# A minibinder against arsenate reductase

The target, arsenate reductase from Bacteroidota: MHLRNEELTLLYNANNSRDRQTLAMAMTITSHINKQEVNSVNISGTMFRLMVDRLQTDPKRLLNKADLEYQRIHRGSEYNTAIWLEAIKRRPELLRAPVAMYRGKAIICDTPTSIFRLVGPASATA

The starting binder, 90 residues long: DDDDDEEEERRERLQWLRFVLRRFRRGVNRFKKGVLPNDYGEEVKKTVKHFLEKILESDDDDDEPDEKIKRLRKKVKRIARKILKILEKI

The site was a largely helical surface formed by target residues 20 to 31 and 113 to 121. The binder's first helix lay against target F116 and its neighbors, and its second against target Q21, A24, M25, M27 and T113.

All structures and outcomes here were computed, and none was tested by experiment. Each design was made from, and compared with, the best so far, called the template. Edited positions always belong to the binder.

## The first helix

The first design combined G to S at position 27, which grazed target T28, with R to K at position 81, which made no lasting contact. Modeling suggested that the binder gained affinity, and this became the template. S27 rested against T28, perhaps filling space that glycine had left, while K81 stayed clear. Binder R30 lost its hydrogen bond to the T28 backbone, and binder Y40 left target M27. Neither edit could be credited alone.

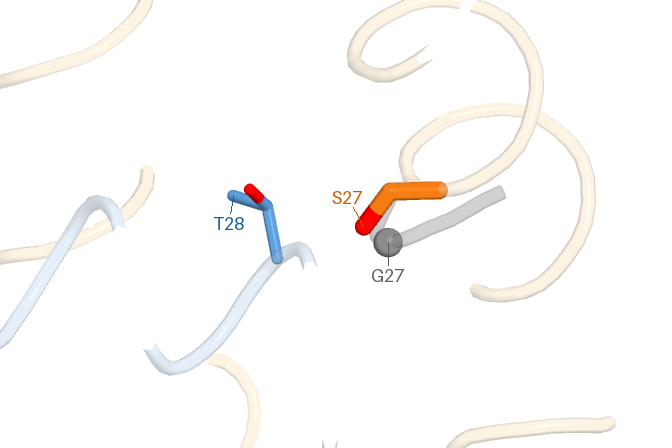
G to S at position 27 beside target T28, with the old side chain gray, the new one orange and target residues blue. Throughout, dashed lines are the polar contacts of just the one model drawn; the text follows the consensus of the predictions, so the two can differ.

Next came F to W at position 19, where phenylalanine lay against target V119, G120 and P121. The edit sharply lowered predicted binding. Tryptophan kept those partners and added target F116, but binder W16 lost target R117. In this template, the larger ring may have disturbed its neighbor.

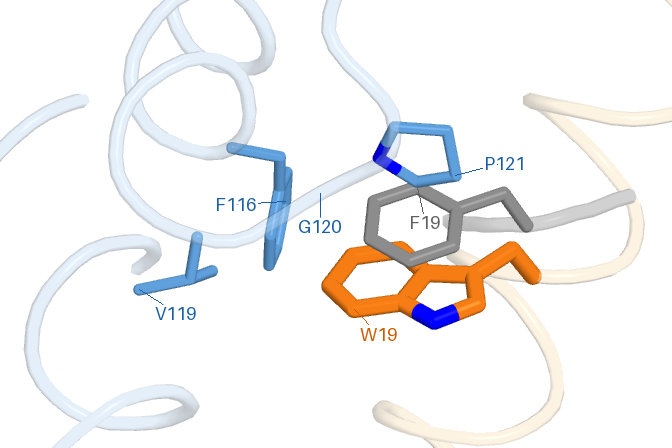
F to W at position 19, with target F116, V119, G120 and P121.

Another design changed the same ring, F to L at position 19. This appeared highly unfavorable to modeled binding. Leucine reached only target P121, suggesting that it was too small to cover the stretch from V119 to P121.

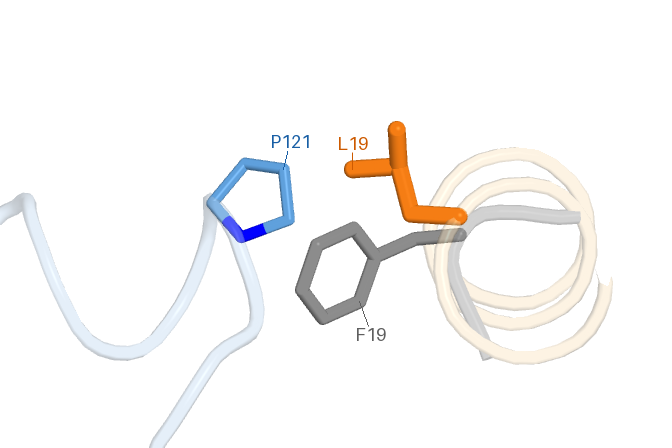
F to L at position 19 near target P121, with the old binder overlaid on the new pose.

The following edit was V to I at position 20, where valine touched target F116. It was predicted to favor binding and was carried forward. Isoleucine kept F116 and reached target T113, and binder Y40 regained target M27. The extra methylene probably filled a small gap while preserving the branched, nonpolar shape.

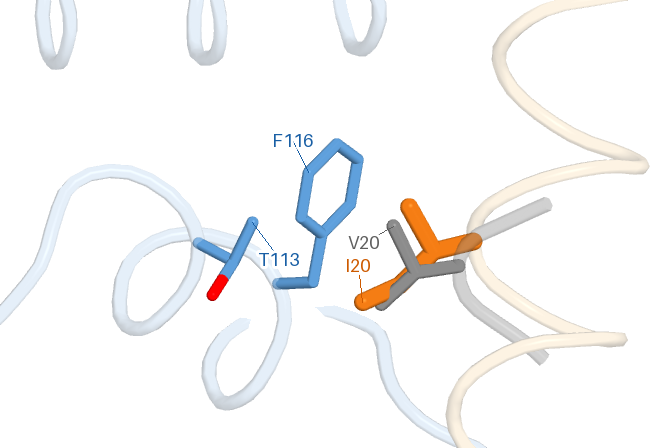
V to I at position 20, with target T113 and F116.

W to L at position 16 replaced a ring that lay against target F116 and R117. Predicted binding shifted strongly for the worse. Leucine only brushed F116, and binder R23 lost target V119. A broad aromatic face suits both phenylalanine and arginine, and leucine probably could not span the two.

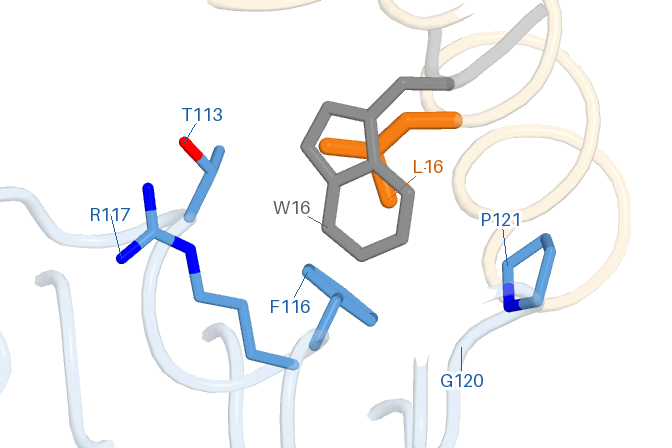
W to L at position 16, with target T113, F116, R117, G120 and P121.

## The loop and the helical faces

In the binder's loop, L to M at position 36 changed a residue that skimmed target S31. Computed affinity was essentially unaltered, so the template stood. Methionine grazed target M27 instead, and binder P37 met S31. These peripheral contacts seemed to matter little.

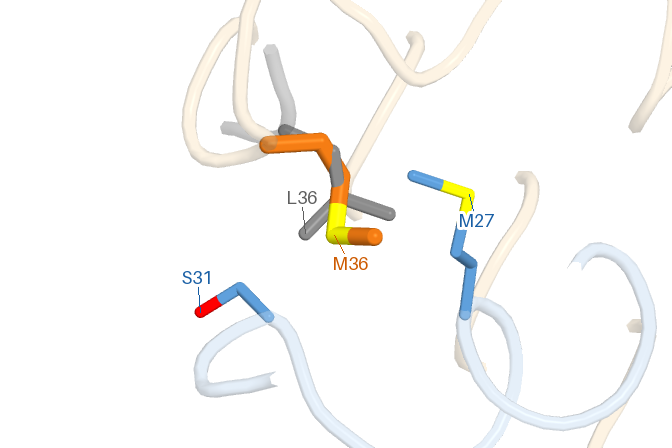
L to M at position 36, with target M27 and S31.

One design paired I to F at position 20, which touched target T113 and F116, with E to Q at position 43, which brushed target R20 and A24. Modeling suggested a large loss of affinity. The binder could not be placed reliably, leaving no contacts to interpret. The ring may have crowded position 20, or removing a negative charge near R20 may have contributed.

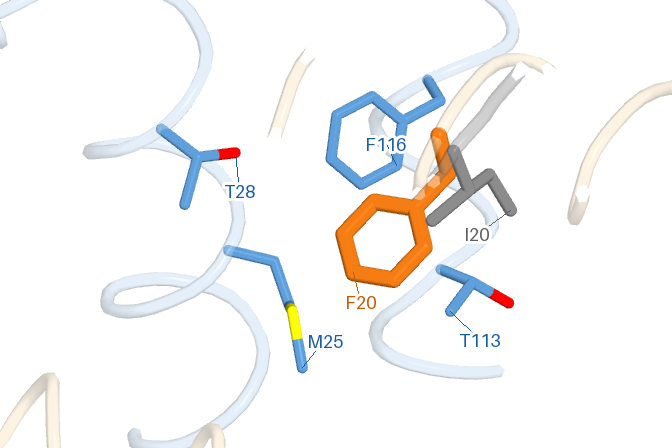
I to F at position 20, with target M25, T28, T113 and F116.

Another joined Y to L at position 40, which rested on target M27, with T to H at position 47, which sat against target Q21, A24 and M25. Together they greatly lowered predicted binding. The pose was again uncertain. Histidine may have been too bulky for threonine's place, but its effect could not be separated from losing the tyrosine.

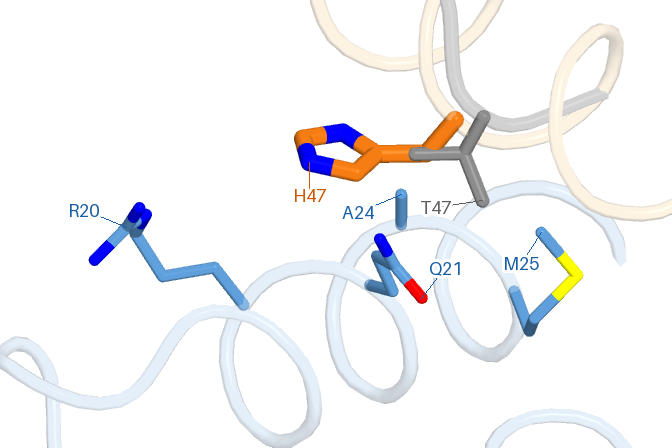
T to H at position 47, with target R20, Q21, A24 and M25.

L to Q at position 36 returned to the leucine at the edge of target S31. It seemed inconsequential for modeled binding and was not kept. Glutamine found no lasting partner, further suggesting that this position contributed little.

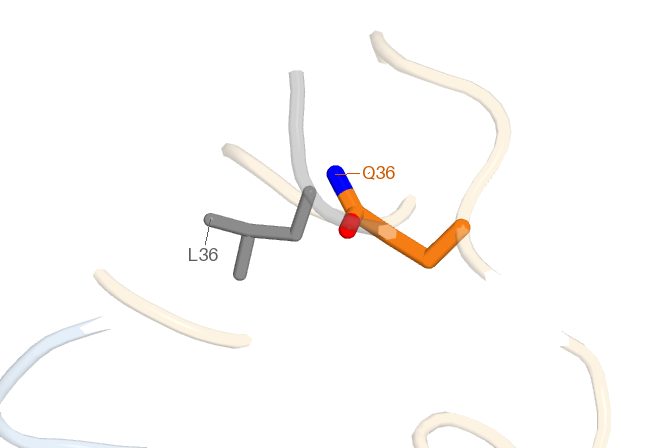
L to Q at position 36, with the old binder overlaid on the new pose and no target residue close enough to draw.

Y to S at position 40 then changed the tyrosine on target M27 by itself. This was strongly unfavorable for predicted binding. Serine still touched M27, so the contacts did not explain the drop. The ring may have helped to support the binder's own loop.

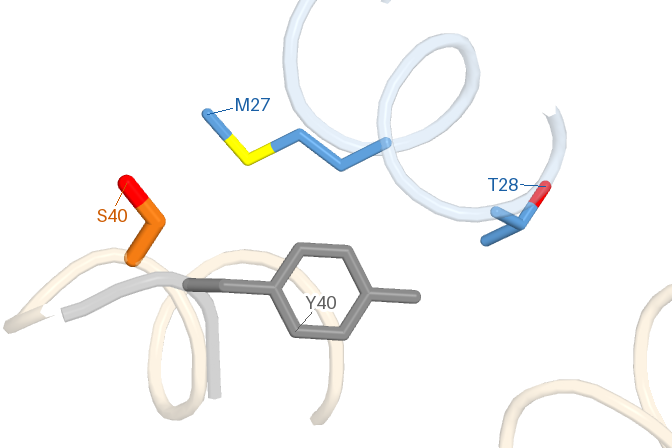
Y to S at position 40, with target M27 and T28.

## The surface around target M25 and F116

F to Y at position 24 added a hydroxyl to a ring lying among target M25, T28 and F116. Modeled binding shifted steeply downward. Tyrosine kept M25 and F116 but lost T28. The hydroxyl probably fitted poorly in this largely nonpolar space, where it would have to shed water.

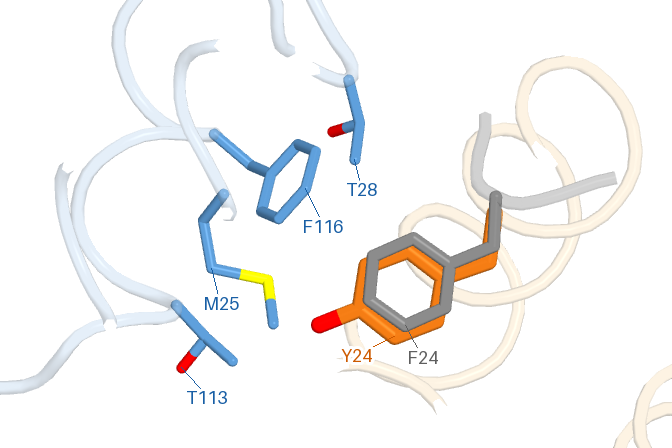
F to Y at position 24, with target M25, T28, T113 and F116.

I to Q at position 20 replaced the side chain against target T113 and F116. The change greatly decreased computed affinity. No dependable pose emerged, plausibly because a polar amide suited this hydrophobic spot poorly.

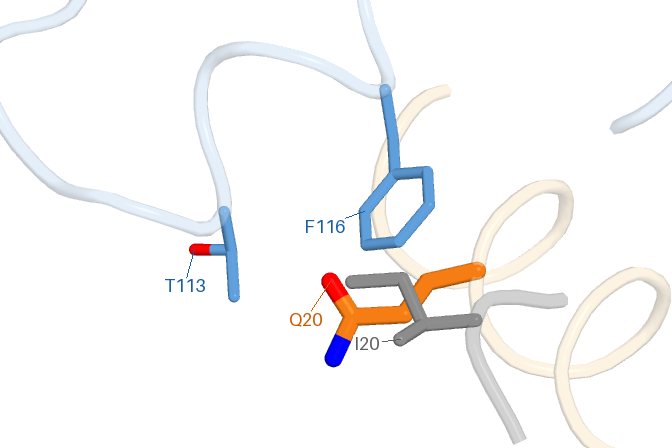
I to Q at position 20, with target T113 and F116.

T to L at position 47 altered the residue against target Q21, A24 and M25. Modeling suggested that the binder lost much of its affinity. The pose moved: leucine touched target M25 and P112, binder F19 lost target V119 and P121, and binder I20 lost target F116. As suspected for histidine, a larger side chain here seemed to push the binder out of place.

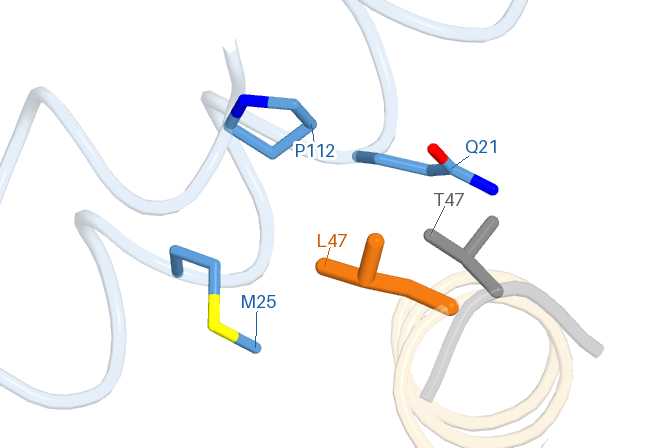
T to L at position 47, with target Q21, M25 and P112 and the old binder overlaid on the new pose.

F to I at position 24 revisited the ring among target M25, T28 and F116. The edit raised predicted binding, and this design became the template. Isoleucine kept T28 and F116 but gave up M25, and binder Y40 left target M27. Lost contacts did not explain the gain, though a compact nonpolar side chain may have let the helix sit more comfortably.

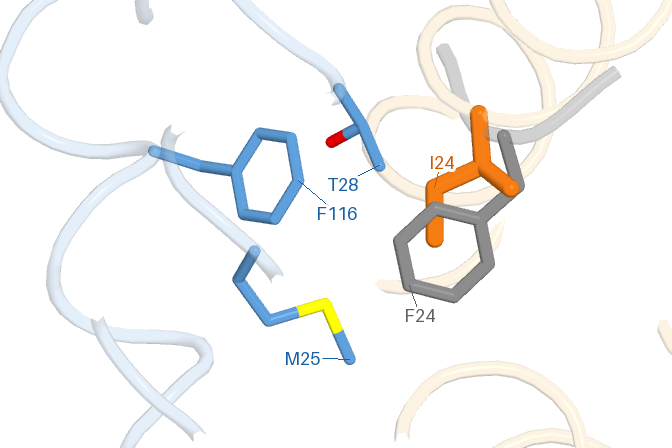
F to I at position 24, with target M25, T28 and F116.

## The edges of the interface

The next design combined W to R at position 16, which lay against target F116 and R117, with F to W at position 19, which now touched target V119 and G120. The pair appeared unfavorable to modeled binding. R16 only grazed its partners and may have been repelled by R117. W19 added target F116 and P121, binder R23 hydrogen-bonded to the backbone of target I29, and binder I20 lost target T113. This design alone could not apportion the loss.

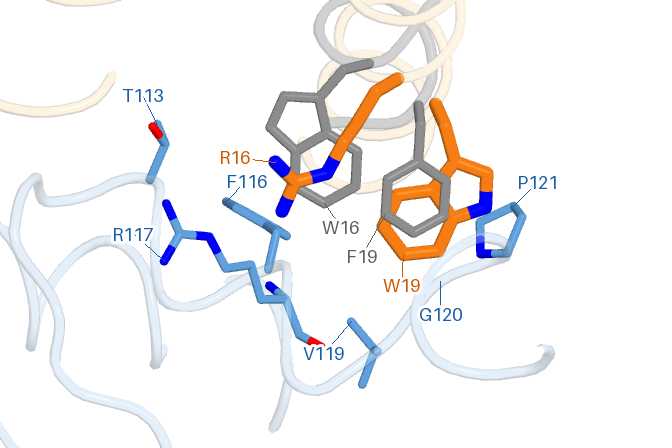
W to R at position 16 and F to W at position 19, with target T113, F116, R117, V119, G120 and P121.

V to Q at position 35 changed a loop residue with no persistent target contact. It was neutral for predicted binding and was not retained. Glutamine also stayed clear of the target, which probably explained the indifference.

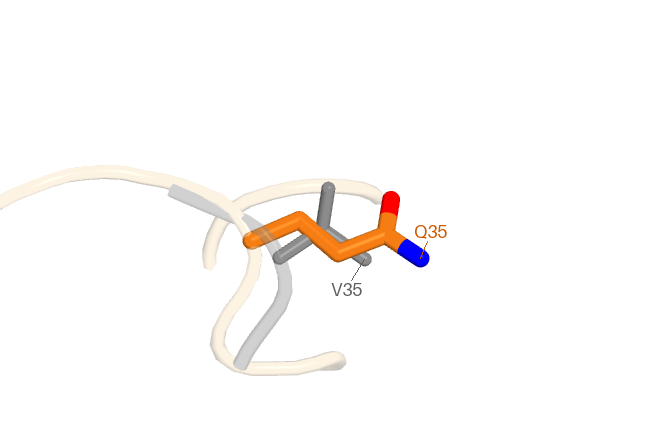
V to Q at position 35, with no target residue close enough to draw.

F to W at position 19, the residue against target V119 and G120, was then tried alone in the current template. It left predicted binding about where it was, and the template stood. Tryptophan added target F116 and P121, and binder R23 gained the hydrogen bond to target I29, but binder I20 lost target T113 and R23 lost target V119. Gains and losses may have canceled. Binder W16 kept target R117 this time, perhaps explaining why the same edit had fared so differently before positions 20 and 24 changed. The result also implicated arginine at position 16 in the paired design's loss.

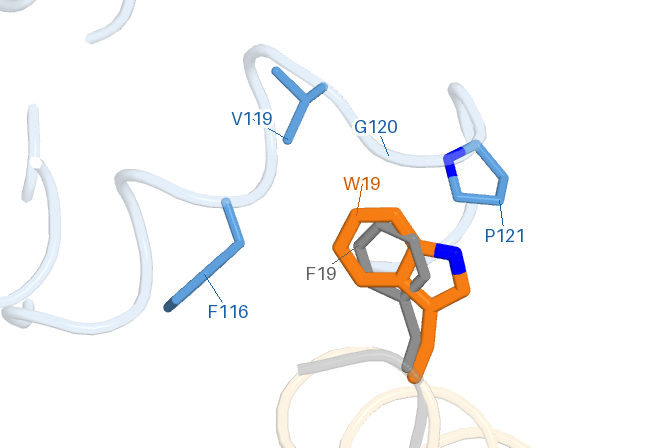
F to W at position 19 in the template containing I20 and I24, with target F116, V119, G120 and P121.

## What the target wants

The best design carried G to S at position 27, R to K at position 81, V to I at position 20 and F to I at position 24. Its modeled interface was confident, and its predicted binding was far better than that of the start.

Its sequence: DDDDDEEEERRERLQWLRFILRRIRRSVNRFKKGVLPNDYGEEVKKTVKHFLEKILESDDDDDEPDEKIKRLRKKVKRIAKKILKILEKI

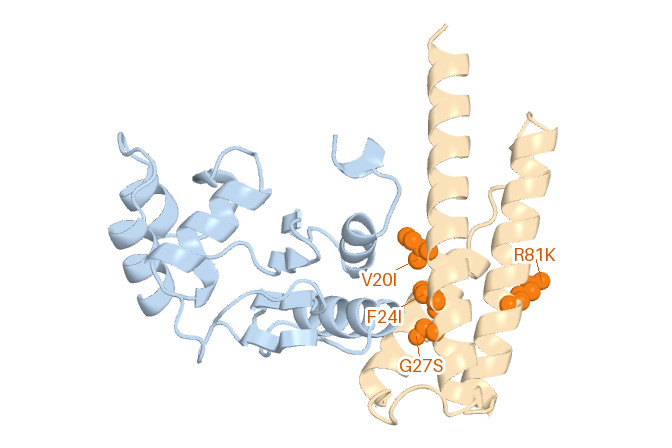
The final complex, with the target pale blue, the binder pale orange and side chains that differ from the start as orange spheres.

The predictions favored a mostly nonpolar surface centered on target F116. On the binder, that meant tryptophan at position 16 against F116 and R117, an aromatic ring at 19 over V119 and G120, and isoleucines at 20 and 24 reaching T113 and T28 from beside F116. Phenylalanine was the safer ring at 19, since tolerance of tryptophan depended on the template.

The models also favored a small threonine at 47 and tyrosine at 40, although the tyrosine made no lasting target contact in the best design. Serine at 27 was supported only together with lysine at 81. Binder R23, V44 and F51 contributed contacts but were never varied, while loop positions 35 and 36 tolerated the edits tried.

The predictions argued against replacing the rings at 16 or 19 with nonaromatic side chains, putting polar groups at 20 or 24, shrinking 40 or enlarging 47. They favored side chains that fitted their space over those that merely touched more of the target.